The starting design is a 122-residue nanobody directed at a phage transcriptional protein from Gammaproteobacteria. All structures and outcomes here come from computer prediction, and none has been confirmed by experiment.

Target: MTAQPTQINLLNHHAAKRLRQLREQMALSRPKFADLLGIPPTTIKNYELGYREIGGGLFLLIANHPDLKQHIDWLLTGQAPSQIAEA

Starting design: QVQLVESGGALVQPGGSLRLSCAASGFTSVDYVMRWYRQAPGKEREWVAGINSRLGYESYEDSVEGRFTISRDDARNTVYLQMNSLKPEDTAVYYCTKRPARIPLASGLEYWGQGTQVTVSS

Co-folded model of the target and the binder:
Amino acid sequence: MTAQPTQINLLNHHAAKRLRQLREQMALSRPKFADLLGIPPTTIKNYELGYREIGGGLFLLIANHPDLKQHIDWLLTGQAPSQIAEA
Amino acid sequence: QVQLVESGGALVQPGGSLRLSCAASGFTSVDYVMRWYRQAPGKEREWVAGINSRLGYESYEDSVEGRFTISRDDARNTVYLQMNSLKPEDTAVYYCTKRPARIPLASGLEYWGQGTQVTVSS
């Protein structure tokens, strides 16, 4: 059993941090974010804290949510969109 | 020239109450996210509470839920944080931040106030 991070483990670590950033930047508690996505709050907690690798279903839910889909590229890669609209 | 000005920080005894205000000027977006953050000496900044006007949520970090209430007065472009049952661990500089709700997270576009000091001590 190795403790060394793999590339997937490192990518997941960074995505988990961005997931928390997304939720907080939208001013959502974990229960409210979970409610918006239709999943248990404990699932959000486990993903954010790294207790579990983020499941692909979460990314699908975000990518197909009208209020969240604009964040999916950043969530996956850390890259800002090139076409940012200011209000 | 967007400006956020926090006010209402003070020294209070444990169990006391305070109401913080965050007044904005120059901010014109109808859909916004407003958040209160706090930072105690030697600690990382932490989110406390916020309003997502687009999604219609008012949300709180677990440690303050039930004690703190966020509210808004859009006519005055002001958001409030009512803090009840204050504890010594609530001692911090409290910051408000506001951004347009439709701007992607990675843009870094958000506005910050200078902070107001809350001290809870007997």

Residues are numbered sequentially along each chain, not by an antibody scheme, and belong to the binder unless marked as the target's. The nanobody sits where a target helix runs into a loop, around target Q25 to S29. R35 of CDR1 and R99 and E110 of CDR3 all hydrogen-bond to target Q25. In CDR2, N52 and S59 bond to the target's backbone, while R54 forms a salt bridge with target D67. CDR3 also sets L105 against target L22, Q25 and W74. Each round mutates the parent, meaning the best design so far.

## Round 1: R102L

Q: Does R102L confer improved recognition of the target?

A: No, predicted recognition is essentially unaffected. The CDR3 arginine only grazes target Q70, and leucine just brushes target D67 and Q70. Neither side chain appears to contribute much, and the starting design remains the parent.

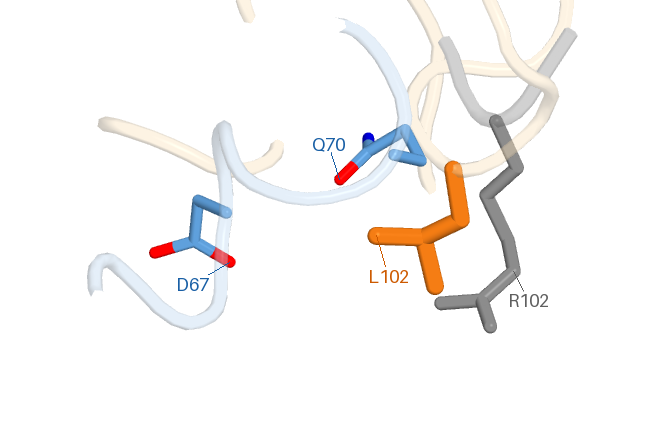
R102L near target D67 and Q70, with the old side chain in gray, the new one in orange and the target's residues in blue. These views use one predicted model apiece and draw its polar contacts as dashes; the text counts only contacts that most of the models share.

## Round 2: S29M, N52M

Q: Do S29M and N52M render the binder less effective?

A: Yes, far less effective in the prediction, and both are dropped. The binder's S29, in CDR1, has no lasting contact, whereas N52 hydrogen-bonds to the backbone of target M26. Methionine cannot replace that bond, a plausible cause, but the variant has no reliable placement and neither mutation is tested alone.

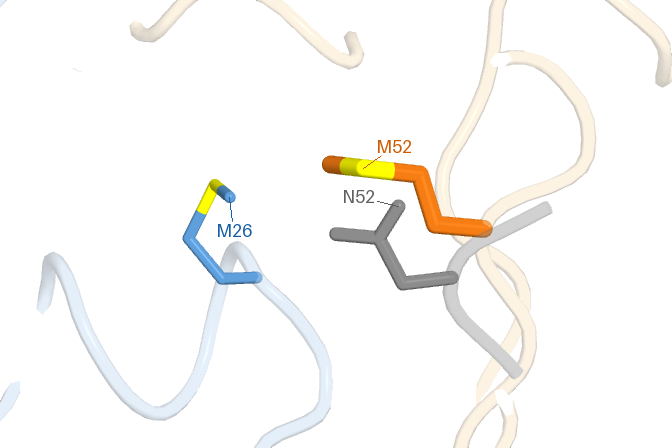
N52M beside target M26.

## Round 3: G50D, R99F, L105V

Q: Is the G50D, R99F, L105V variant a stronger binder than the parent, or a weaker one?

A: It is predicted to be much weaker, and is discarded. Its position on the target is uncertain, so only the parent offers clues. Aspartate adds charge where G50 skims target A27, phenylalanine cannot make R99's hydrogen bond to target Q25, and valine shortens the side chain reaching target L22 and W74. Any of these could contribute.

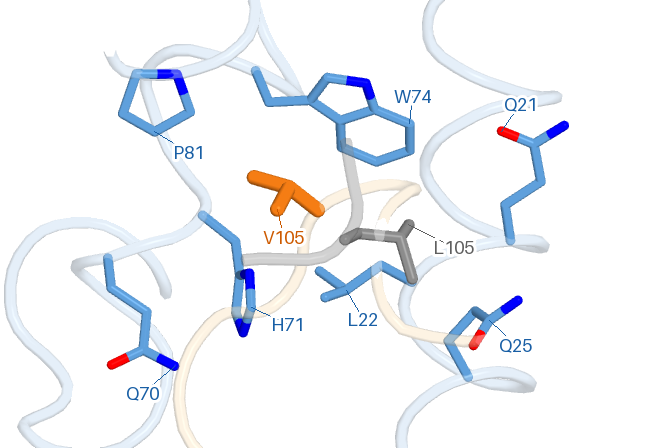
L105V laid onto the parent's pose, near target L22, Q25, H71 and W74.

## Round 4: V33Y, Y57V

Q: Do V33Y and Y57V make this a weaker binder?

A: No, a stronger one by prediction, and both enter the parent. In CDR1, Y33 lies against target Q25 and M26, where valine meets M26 and A27. In CDR2, V57 keeps the tyrosine's contact with target L28 and K32 but gives up its hydrogen bond to target D35. L105 also slips off target W74. These contacts do not readily explain the gain.

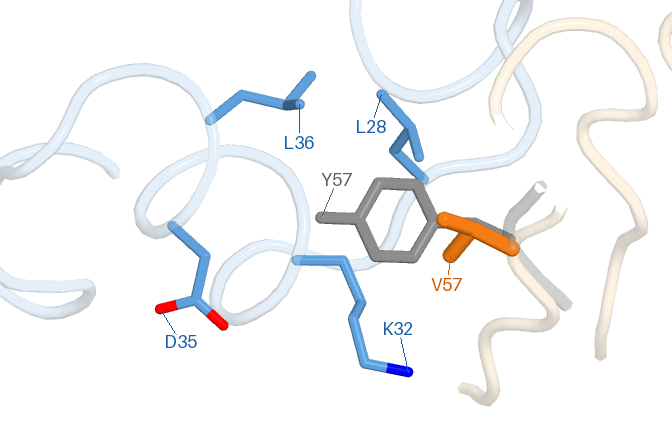
Y57V among target L28, K32, D35 and L36.

## Round 5: R35L, I103P, A106G

Q: Does the nanobody bind better with R35L, I103P and A106G?

A: Yes, predicted binding improves, and all three carry forward. L35 covers target Q25 and A27 as arginine does, and framework Y37 gains a hydrogen bond to target Q25, perhaps because leucine leaves more room. Position 103 goes from no stable contact to a faint one, while G106 eases away from target W74 and A80. Between them, L105 regains target W74 and bonds through its backbone to target H71, suggesting a better-seated CDR3.

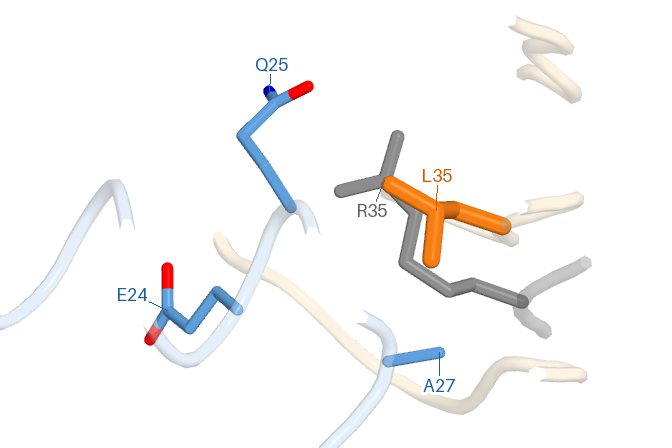
R35L beside target E24, Q25 and A27.

## Round 6: Y33I, L35R, L105P

Q: Do Y33I, L35R and L105P improve recognition of the target?

A: No, computed recognition worsens sharply, and the parent stands. I33 keeps only target M26, and although R35 still meets target Q25 and A27, Y37's hydrogen bond disappears. P105 rests on target H71 and P81, leaving target L22, Q25 and W74. Proline also lacks a backbone NH, which may explain the lost bond to target H71.

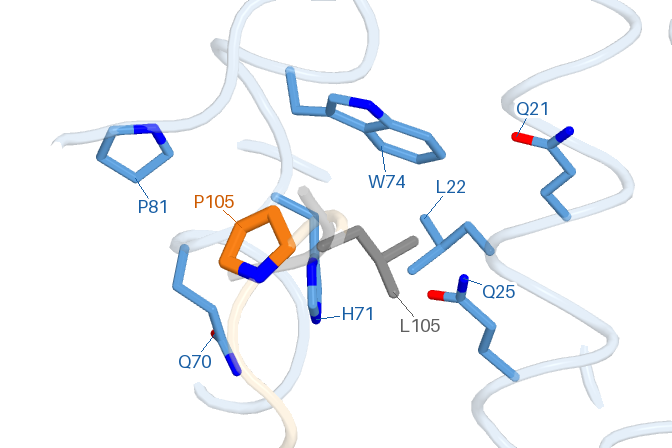
L105P with target L22, Q25, H71, W74 and P81.

## Round 7: E58Q, S59W

Q: Is the binder rendered less effective by E58Q and S59W?

A: Yes, it is expected to be far less effective, so neither is kept. In the parent, E58's backbone bonds to target K32, and S59 tucks against the target loop, bonding to the backbone of target A27 and S29. Tryptophan is probably too bulky there, though the variant yields no dependable pose and E58Q may share the blame.

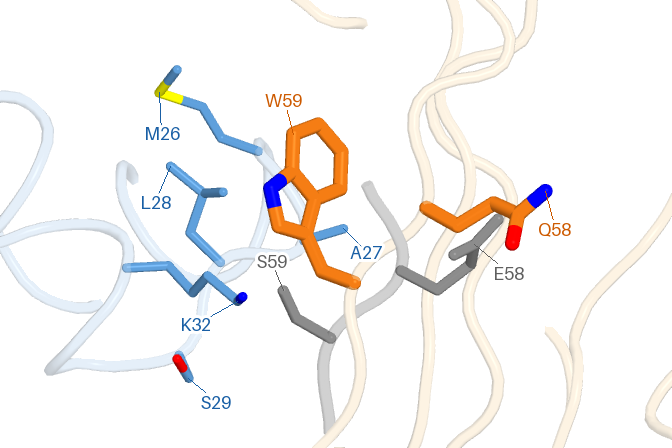
S59W and E58Q near target A27, L28, S29 and K32.

## Round 8: P104Y

Q: Which better describes the P104Y variant: stronger than the parent, or weaker?

A: Far weaker, as modelled, so proline stays. P104 rests against target P81, while tyrosine merely skims target Q70 and H71. The hydrogen bonds from Y37 to target Q25 and from L105 to target H71 also vanish. Proline's rigid ring likely both supplies a contact and shapes CDR3 for its neighbor.

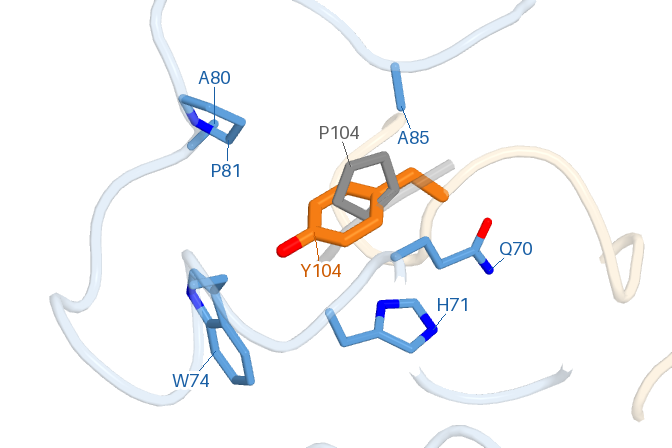
P104Y near target Q70, H71 and P81.

## Round 9: N52M, P104G, L105I

Q: Do N52M, P104G and L105I weaken binding?

A: Yes, predicted binding is much weaker, and all three are rejected. No trustworthy complex emerges. Methionine cannot reproduce N52's bond to target M26, glycine removes the ring that meets target P81, and isoleucine reshapes the side chain lying on target L22 and W74. Their effects cannot be separated.

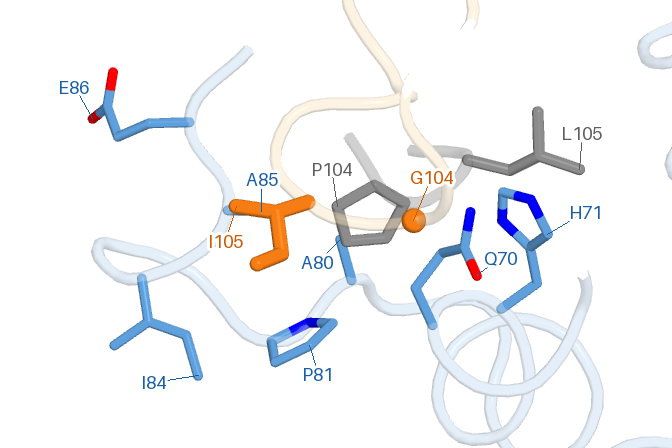
L105I and P104G laid onto the parent's pose, near target Q70, H71, A80 and P81.

## Round 10: Y33H, L35D, N52Q

Q: Is the target bound better with Y33H, L35D and N52Q?

A: No, far worse by computation, and the parent is retained. The variant cannot be placed with confidence. All three positions normally face target Q25 to A27. Aspartate may bury a charge where leucine sits, and the longer glutamine may overshoot the bond N52 makes to the backbone of target M26.

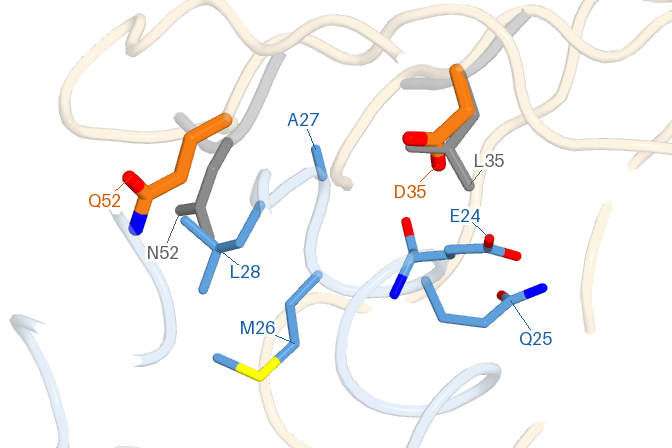
N52Q and L35D laid onto the parent's pose, along target E24 to L28.

## Round 11: R102P

Q: Does R102P confer better recognition of the target?

A: No, predicted recognition worsens, and arginine stays. In this parent, R102's backbone hydrogen-bonds to target Q70. Proline touches that residue without bonding, while P104 loses target P81 and L105 loses its bond to target H71. Since leucine is tolerated in round 1, the backbone seems to matter more here than the charge.

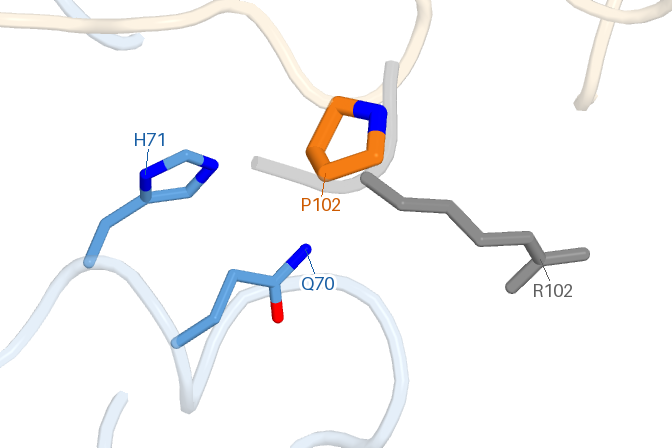
R102P beside target Q70 and H71.

## Round 12: V57E, P103S, G106R

Q: Do V57E, P103S and G106R leave the binder less effective?

A: Yes, far less effective in the model, and none is adopted. E57 adds a salt bridge to valine's contact with target K32, R106 gains a backbone bond to target Q25, and position 103 remains marginal. However, Y37 and L105 lose their bonds to target Q25 and H71, respectively. The new polar contacts may be outweighed by a change in CDR3's shape.

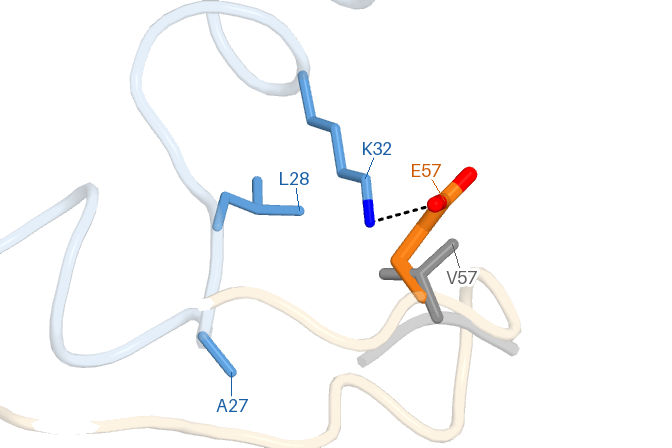
V57E with target A27, L28 and K32.

## Round 13: Y33V

Q: Is the Y33V variant a stronger or a weaker binder than the parent?

A: A stronger one in the prediction, and it becomes the parent. Tyrosine presses on target Q25 and M26, while valine only brushes them. Meanwhile L35 reaches target E24, L55 meets target D67, and R99 bonds to the backbone of target Q25. The smaller residue may let its neighbors settle closer. This reversal hints that Y57V drives the gain in round 4, although the background differs.

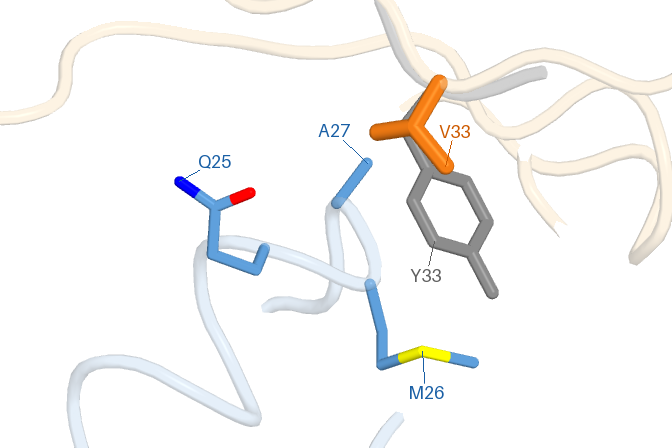
Y33V beside target Q25, M26 and A27.

## Round 14: A101G, R102H, S107R

Q: Do A101G, R102H and S107R make the nanobody a weaker binder?

A: Yes, it is predicted to be weaker, and the parent is unchanged. Positions 101 and 102 hardly reach target Q70 before or after. R107 turns serine's glancing contact with target A80 into a firm one and bonds to the backbone of target P81, but E110 loses its bond to target Q25. That trade, or glycine's added flexibility, may account for the decline.

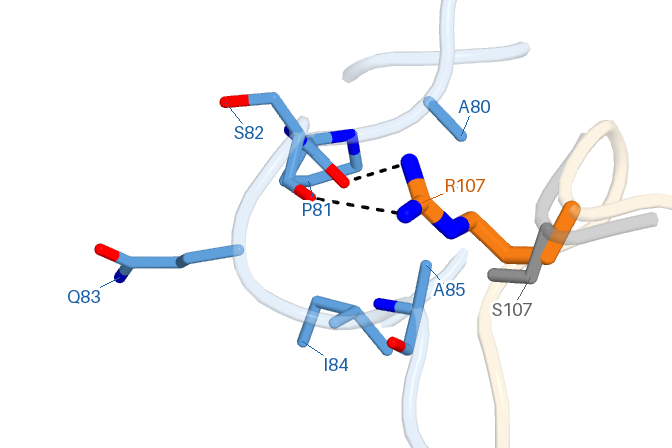
S107R along target A80 to A85.

## Round 15: G106S, E110R

Q: Does the design bind better with G106S and E110R?

A: No, modelled binding is worse, and both are set aside. Serine, like glycine, just grazes target W74 and A80. R110 hydrogen-bonds to target Q25 as glutamate does, but R99 loses a bond to that residue. Two arginines sharing one partner may repel each other, though E110R is not tested alone.

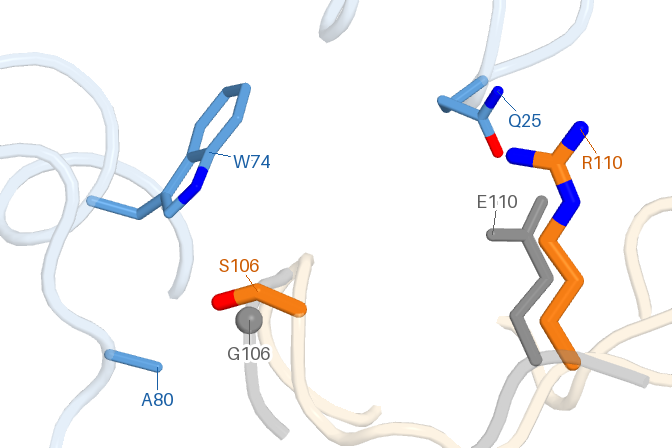
G106S and E110R with target Q25, W74 and A80.

## Round 16: V33I, L105V

Q: Is recognition of the target improved by V33I and L105V?

A: No, computed recognition is about the same, so the parent remains. I33 sits more firmly on target Q25 and M26. V105 no longer reaches target L22 but keeps target Q25, H71 and W74, along with the backbone bond. Gains and losses may cancel. Y37's bond to target Q25 also goes, so losing it is not always decisive.

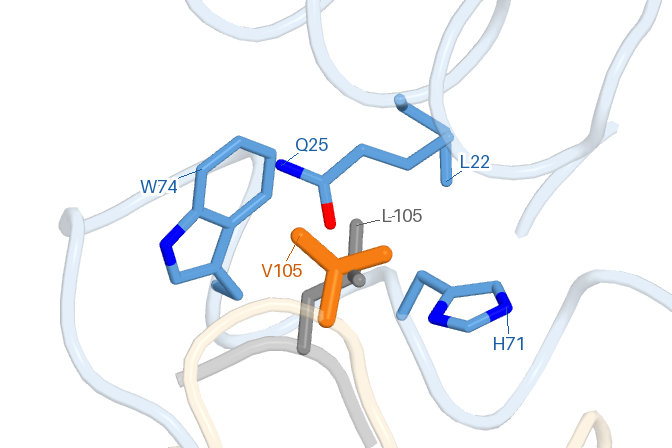
L105V among target L22, Q25, H71 and W74.

## Round 17: L35R

Q: Does L35R render the binder less effective?

A: Yes, it is expected to be less effective, and leucine is kept. Arginine gives up leucine's contact with target E24 and forms its own hydrogen bond to target Q25, while Y37 and R99 lose theirs. It appears to displace better partners. This single mutation supports a role for R35L in the gain of round 5.

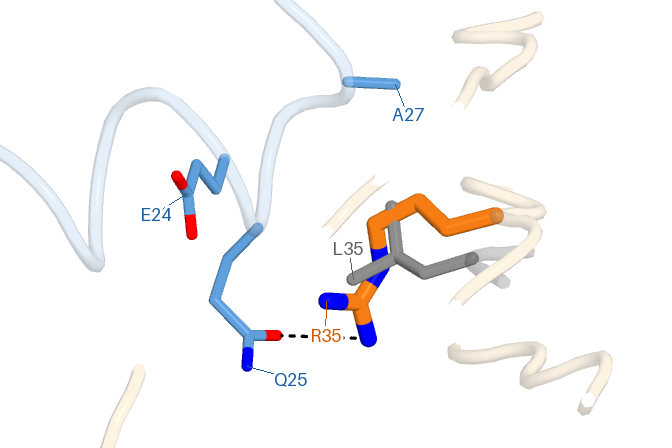
L35R beside target E24, Q25 and A27.

## Round 18: L105N

Q: Which describes the L105N variant: a stronger binder than the parent, or a weaker one?

A: A far weaker one by prediction, and it is not retained. Leucine nestles among target L22, Q25, H71 and W74, whereas asparagine holds no lasting contact. P104 also leaves target P81. The two side chains are similar in size, so the likely problem is a polar amide in a largely nonpolar patch.

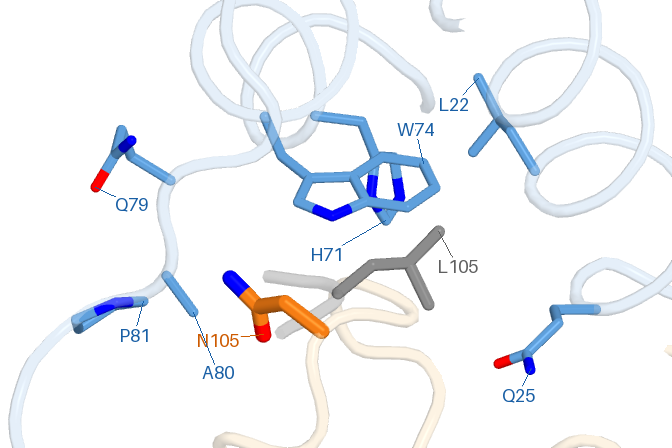
L105N with target L22, Q25, H71, W74 and P81.

## Round 19: P103Q, G106W

Q: Do P103Q and G106W make this a weaker binder?

A: Yes, predicted binding weakens, and neither is carried forward. Q103 loses proline's light touch on target H71. W106 covers target W74, A80 and P81 as glycine cannot, yet L35, N52 and R99 each lose a contact along target E24 to M26. The added bulk or the missing proline may shift the binder away from that helix.

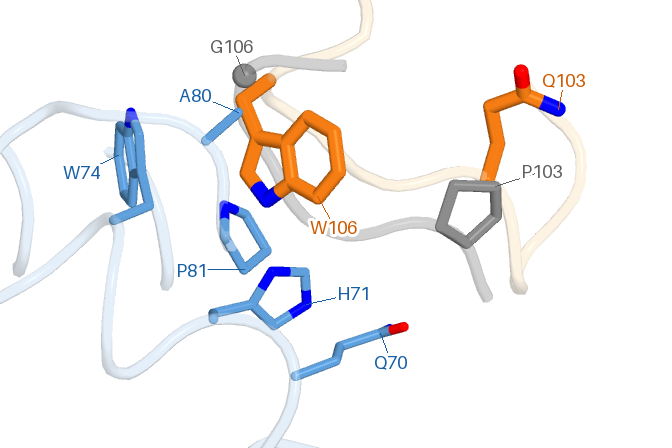
G106W and P103Q near target H71, W74, A80 and P81.

## The resulting design

The best design of the series comes from round 13. It carries R35L, Y57V, I103P and A106G, has a confidently modelled interface, and is predicted to bind far better than the start.

Final design: QVQLVESGGALVQPGGSLRLSCAASGFTSVDYVMLWYRQAPGKEREWVAGINSRLGVESYEDSVEGRFTISRDDARNTVYLQMNSLKPEDTAVYYCTKRPARPPLGSGLEYWGQGTQVTVSS

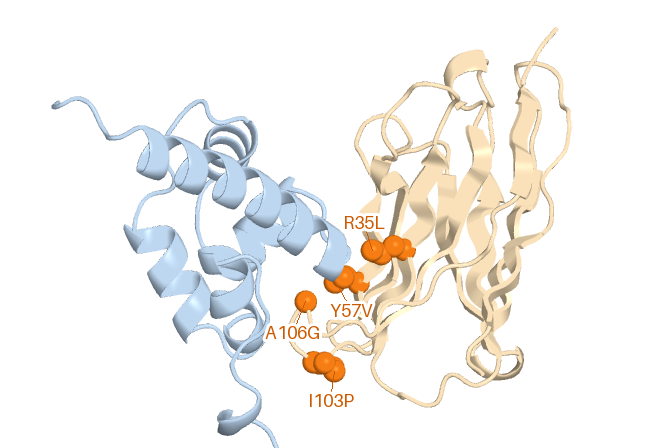
The final complex, with the target in pale blue, the binder in pale orange and side chains that differ from the start as orange spheres.

## What this target wants

The predictions favor a close fit around target Q25, with hydrogen bonds from Y37, R99 and E110. Beside them, modest nonpolar side chains fare best: leucine over arginine at 35, and valine over tyrosine at 33. In CDR2, the best design keeps small polar N52 and S59 against the target's backbone and R54 paired with target D67, though these are not tested singly.

In CDR3, the predictions favor P104 against target P81 and an aliphatic residue at 105 against target H71 and W74. Leucine serves there, and valine is tolerated alongside V33I. P103 and G106 make little contact and may help by shaping the loop.

They disfavor a polar residue such as asparagine at 105, tyrosine at 104 and proline at 102. They also go against variants that gain a salt bridge or extra packing at the rim while loosening the contacts around target Q25.